# Substitutions in a nanobody designed against a bacterial endonuclease

The target was a bacterial endonuclease: MYFAYVLKNKNSGKYYHGHTDNLARRLFEHNEEKRHYAGVRGPWEIVYYEEFSTRSEAMEREKFFKGGSGREFLKNILNK

The starting nanobody, numbered sequentially rather than by an antibody scheme, was: QVQLQESGGGLVQAGGSLRLSCAASGNTSSIISMGWYRQAPGKEREFVASIWNSGFIEYADSVKGRFTISRDNAKNTVYLQMNSLKPEDTAVYYCAVLAYTYGPRPVLELYWGQGTQVTVSS

Computed backbone of the complex, before any changes:
Amino acid sequence: MYFAYVLKNKNSGKYYHGHTDNLARRLFEHNEEKRHYAGVRGPWEIVYYEEFSTRSEAMEREKFFKGGSGREFLKNILNK
Amino acid sequence: QVQLQESGGGLVQAGGSLRLSCAASGNTSSIISMGWYRQAPGKEREFVASIWNSGFIEYADSVKGRFTISRDNAKNTVYLQMNSLKPEDTAVYYCAVLAYTYGPRPVLELYWGQGTQVTVSS
Repeated sequence: MYFAYVLKNKNSGKYYHGHTDNLARRLFEHNEEKRHYAGVRGPWEIVYYEEFSTRSEAMEREKFFKGGSGREFLKNILNK
Repeated sequence: QVQLQESGGGLVQAGGSLRLSCAASGNTSSIISMGWYRQAPGKEREFVASIWNSGFIEYADSVKGRFTISRDNAKNTVYLQMNSLKPEDTAVYYCAVLAYTYGPRPVLELYWGQGTQVTVSS
């Protein structure tokens, strides 16, 4: 089982897009500040995710989120 | 929103076994994954095992074949059966759950228990 996910930084409001095989472990890793994404440290929260059977599907969905159409899609679902 | 209570830690000889429990209370329907992490003295906290509502399970490589995670959905309790314990398994073990926050725009966050000490003597 694989996931494409969207994080939001609780302090800065900055977004991060990724994929993983374990959402809980990955969120833990982001919050432990081992990853210095764009100079922004945790805490992070998962604001959206989707499940996939294959890693390739999750990677393609992550790519979609990072593009213009994906950003519009996310804007609509997160602002409901 | 979710409260976690660990139990089952203690002192054990190398080669021995312990069973940890973590009972969740409060908004337990918001939980999508339960798991265990550990922190040895002077080290960073690390992933040990997780179990999803779907039944999907992951283990850290260092514990595969020795530790077994399981869940009792009726009790909202996750267990960690630790067999063939080694001195390097000595750590504070933390229960963690991935659960939705309460409110108009729920998001997923990690919620942590207080930790329970496991000490494995040679």

All structures and effects on binding described here came from computational prediction, and none was measured in a laboratory.

(1) If edited by F56V, the nanobody was predicted to bind more strongly. In CDR2, F56 had only grazed target D21, and the smaller valine made no lasting contact, so the contacts did not explain the gain. This candidate became the parent, the design on which further substitutions were made.

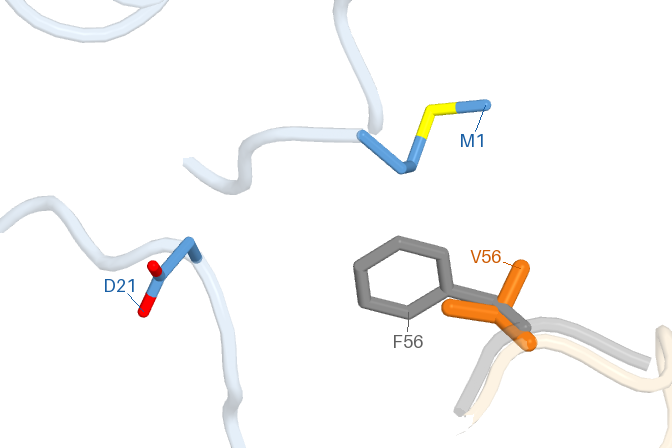
F56V is shown with target M1 and D21, with the old side chain in gray, the new one in orange and target residues in blue. Each close-up shows one of several predicted models, with close polar atoms joined by dashes; the description keeps to bonds found in a majority of the models.

(2) When W52Y was introduced into the parent, predicted binding improved. The CDR2 tryptophan had rested against target F3 and L23. Tyrosine instead lay against target N22 and hydrogen-bonded to it and to the backbone of L23 and A24. These bonds plausibly outweighed the loss of one between binder R105 and the backbone of target L78. The substitution was carried forward.

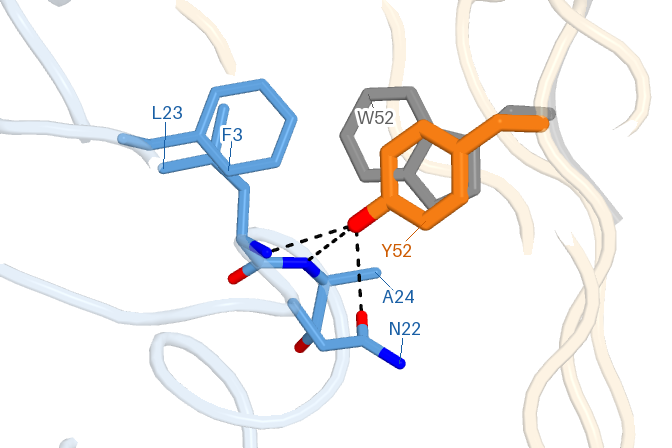
W52Y is shown with target F3, N22, L23 and A24.

(3) The paired CDR3 substitutions L108R and E109H greatly reduced predicted affinity. R108 kept leucine's contacts with target I46 and Y49 and added a hydrogen bond to the V47 backbone. However, H109 lost glutamate's salt bridge to target K10, and binder L110 lost contact with target L27. A charge beside hydrophobic residues may have been costly, but neither substitution could be blamed alone. The parent was retained.

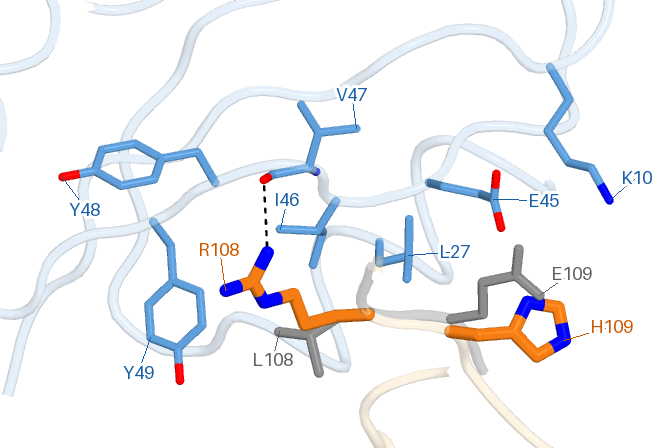
L108R and E109H are shown with target K10, L27 and E45 through Y49.

(4) With Y102S included, the candidate was expected to track the parent closely. Neither side chain at this CDR3 position engaged the target steadily, which probably made the ring dispensable. The substitution was not kept.

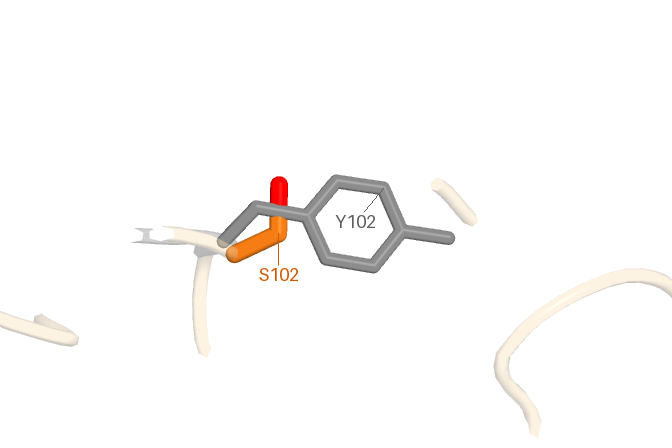
Y102S is shown, with no target residue near enough to draw.

(5) The next candidate carried I57T and was modelled as about as tight a binder as the parent, which stayed in place. This CDR2 residue had no stable target contact either as hydrophobic isoleucine or as polar threonine.

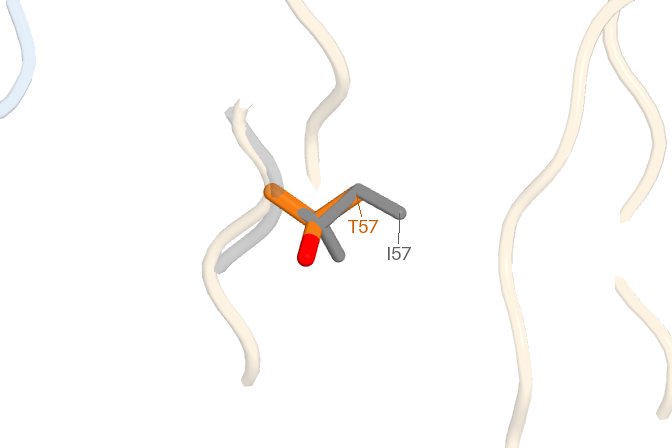
I57T is shown, with no target residue within drawing range.

(6) Put simply, L98M with Y100R made the nanobody stick less tightly in the prediction. Within CDR3, methionine preserved leucine's contacts with target L23 and A24 but not I46, while arginine gave up tyrosine's faint contact with target Y49. Poorer hydrophobic packing was a possible cause, though the two effects were not separated. Both were discarded.

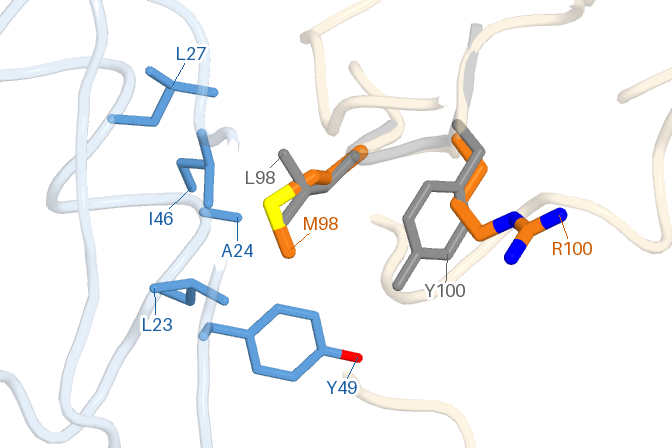
L98M and Y100R are shown with target L23, A24, L27, I46 and Y49.

(7) If edited by Y52W and E58Q in CDR2, the nanobody was predicted to bind about as strongly as the parent. Tryptophan exchanged tyrosine's hydrogen bonds for packing across target M1, F3, N22 and L23. Q58 lost the salt bridge to target R25 but still bonded to N22, and it replaced a like-charge approach to D21 with a hydrogen bond to that residue's backbone. Binder Y37 also gained a bond to the backbone of target R25. Gains and losses may have cancelled, and the parent was unchanged.

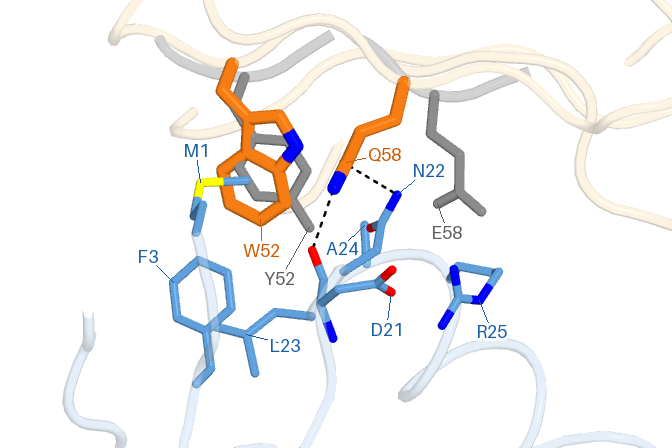
Y52W and E58Q are shown with target M1, F3 and D21 through R25.

(8) When L110V was introduced, computed binding weakened. The CDR3 leucine had spanned L27 and F28 on a target helix, whereas valine reached only L27. The shorter side chain apparently covered too little of this hydrophobic patch, and leucine was retained.

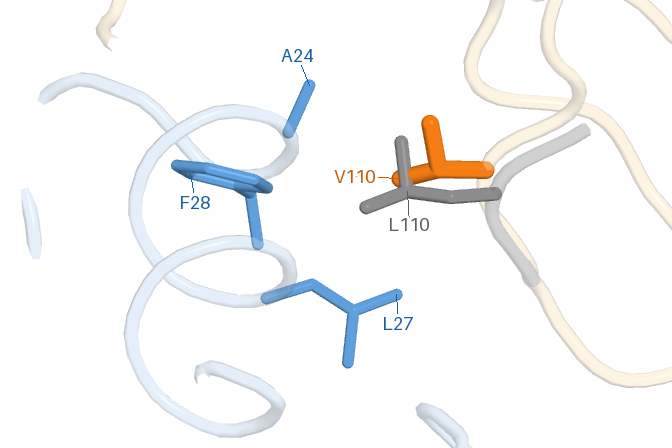
L110V is shown with target A24, L27 and F28.

(9) The I32Y and V107S substitutions together sharply reduced predicted affinity. In CDR1, I32 had only brushed target L23 and Y49, while tyrosine packed against Y49 and hydrogen-bonded to it and E51. In CDR3, S107 kept valine's contacts with target E45 and V47 and added a hydrogen bond to E45. Binder Y100 and R105 also gained bonds, to target Y49 and the L78 backbone respectively. These richer contacts did not account for the decline, and the pair was dropped.

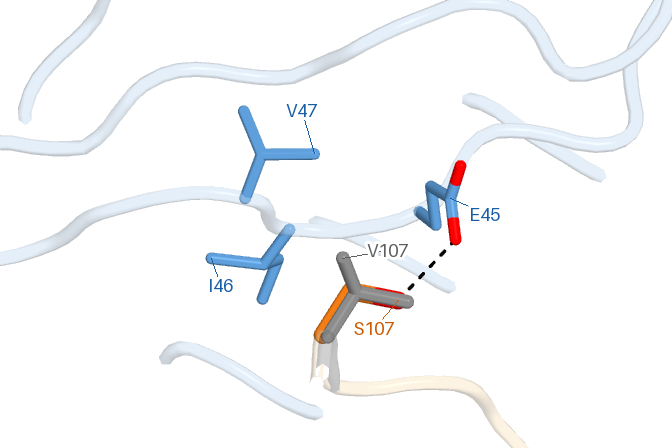
V107S is shown with target E45, I46 and V47.

(10) As long as it carried E109R, the candidate was expected to perform much like the parent. The CDR3 glutamate had formed a salt bridge with target K10 while lying near the like-charged E45. Arginine reversed this arrangement, pairing with E45 and approaching K10. Either charge thus seemed to bring both attraction and repulsion. The parent was kept.

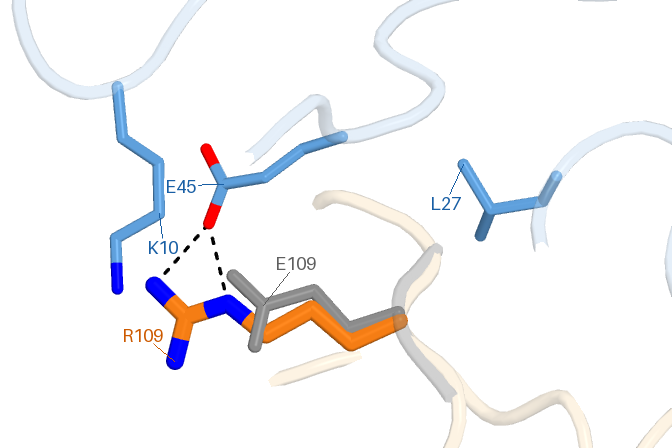
E109R is shown with target K10, L27 and E45.

(11) E58I and E109I were evaluated together, and the result was a tighter predicted binder than the parent. I58 in CDR2 packed against target N22, and I109 in CDR3 against target E45. The salt bridges to target R25 and K10 and a hydrogen bond to N22 disappeared, but so did the like-charge approaches to D21 and E45. Uncharged packing may have suited these mixed-charge surfaces better, although the share of each substitution was unknown. This candidate became the parent.

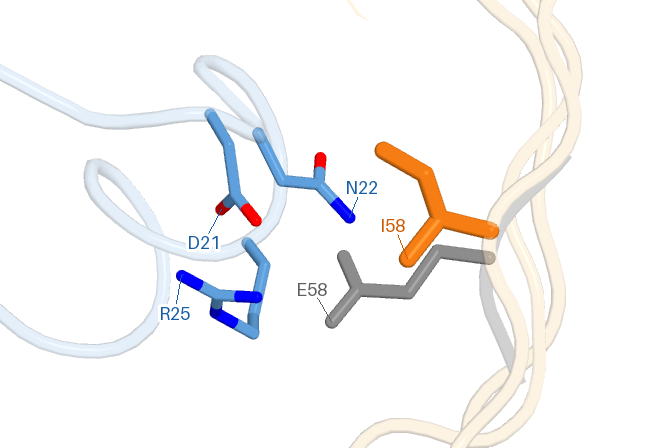
E58I is shown with target D21, N22 and R25.

(12) In short, V107A left the nanobody sticking about as before in the model. Alanine held the contact with target E45 but lost V47, suggesting that this part of the CDR3 packing contributed little. Valine was retained.

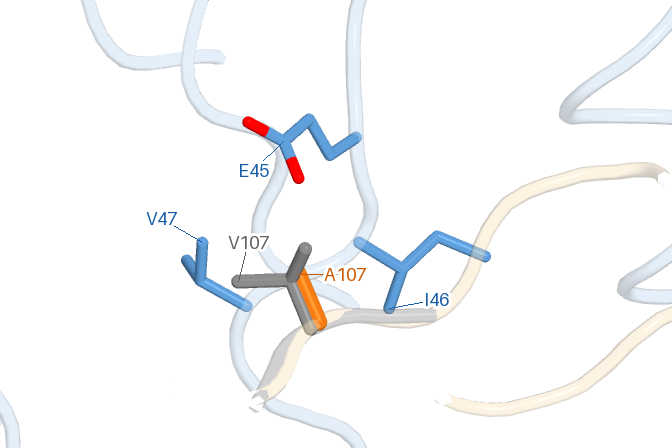
V107A is shown with target E45, I46 and V47.

(13) If edited by Y52K and Y100W, the nanobody was predicted to bind far less strongly. In CDR2, lysine still touched target F3 and bonded to the D21 backbone, but it lost tyrosine's packing against M1 and N22 and its hydrogen bonds to N22, L23 and A24. In CDR3, W100 settled against target Y49, which tyrosine had only skimmed. Binder I58 and L110 gained contacts with target D21 and A24 respectively. The lost tyrosine interactions seemed the likelier cause, and neither substitution was adopted.

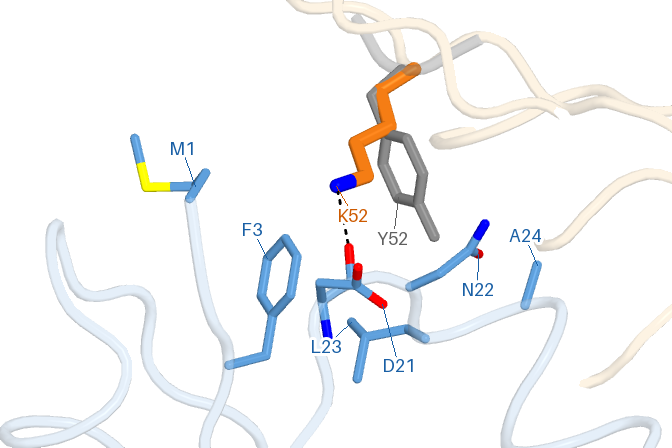
Y52K is shown with target M1, F3 and D21 through A24.

(14) When L98I was introduced into CDR3, predicted binding was greatly weakened. Both isomers contacted target L23 and A24, but binder S50 lost its hydrogen bond to target N22. Branching closer to the backbone may have disturbed the local fit, although the contacts hardly explained so large an effect. Leucine stayed.

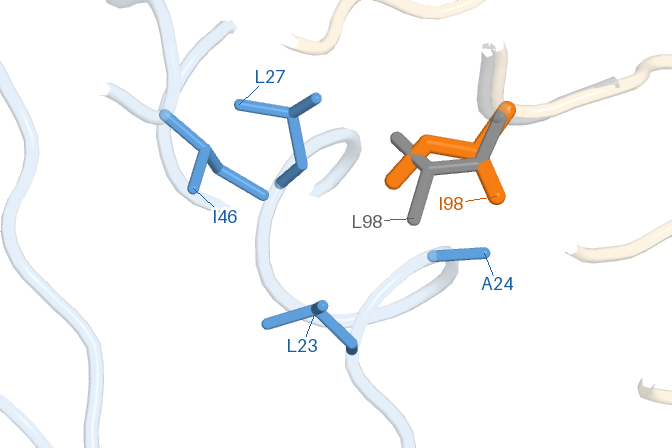
L98I is shown with target L23, A24, L27 and I46.

(15) The Y100W substitution alone was essentially neutral for predicted affinity and was not kept. The larger ring turned a marginal CDR3 contact with target Y49 into packing, without evident benefit. This pointed to Y52K as the main source of the loss in candidate 13.

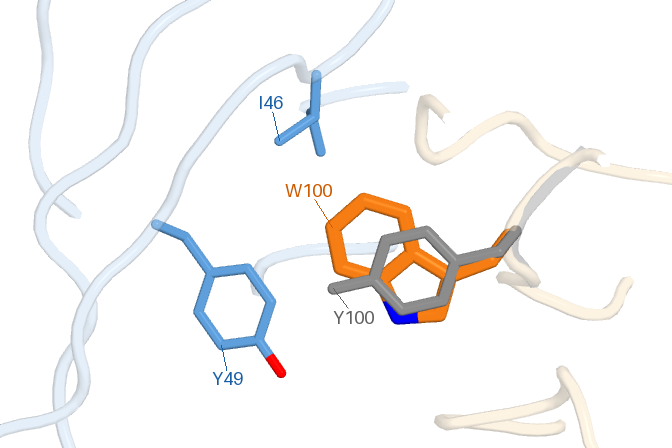
Y100W is shown with target I46 and Y49.

(16) With S54D included, the candidate was expected to underperform the parent by a wide margin. The CDR2 serine had lightly touched target M1, and aspartate made no persistent contact. The added negative charge may have been unfavorable, but the contacts offered no clear explanation. The substitution was rejected.

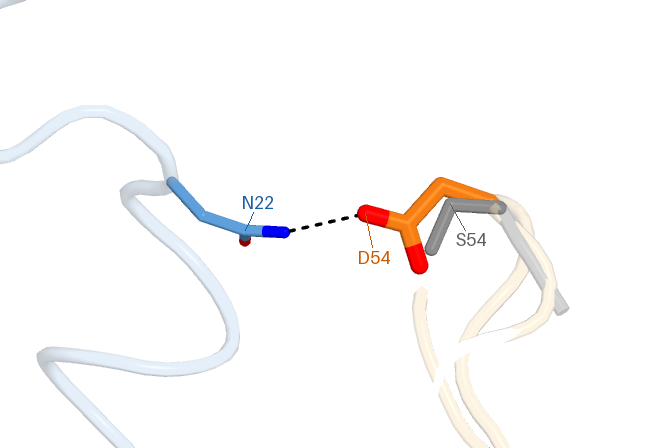
S54D is shown with target N22, with the old binder laid onto the new pose.

The best design overall was candidate 11, which combined W52Y, F56V, E58I and E109I. It was predicted to bind far better than the starting nanobody, with a confidently modelled interface.

Its sequence was: QVQLQESGGGLVQAGGSLRLSCAASGNTSSIISMGWYRQAPGKEREFVASIYNSGVIIYADSVKGRFTISRDNAKNTVYLQMNSLKPEDTAVYYCAVLAYTYGPRPVLILYWGQGTQVTVSS

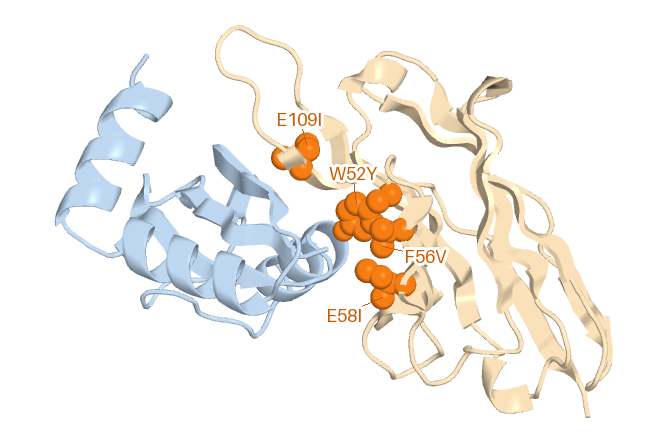
The final complex is shown with the target in pale blue, the binder in pale orange and side chains differing from the start as orange spheres.

Taken together, the predictions favored a binder that covered the target's N22 to F28 segment and its E45 to Y49 strand. In CDR2, they favored tyrosine at 52, hydrogen-bonded to target N22 and the backbone of L23 and A24, with binder S50 also bonding to N22. Valine was preferred to phenylalanine at 56 and lay against target M1 in the final design. Isoleucines at 58 and 109, as a pair, were preferred to glutamates where the target presented both charges.

In CDR3, the predictions favored leucine at 98 against target L23 and A24, at 108 against I46 and Y49, and at 110 against L27 and F28. Binder L108 also formed a backbone hydrogen bond with target I46. Framework residues Y37, R45 and W112 met target F28, and binder F47 met target R25, though none was varied. Binder positions 57, 100, 102 and 107 tolerated the single substitutions tried.

The predictions argued against lysine at 52, aspartate at 54, isoleucine at 98 and valine at 110, and against the pairs L108R with E109H, L98M with Y100R, and I32Y with V107S. Additional hydrogen bonds did not by themselves ensure stronger predicted binding, and even conservative replacements of the interface leucines could be costly.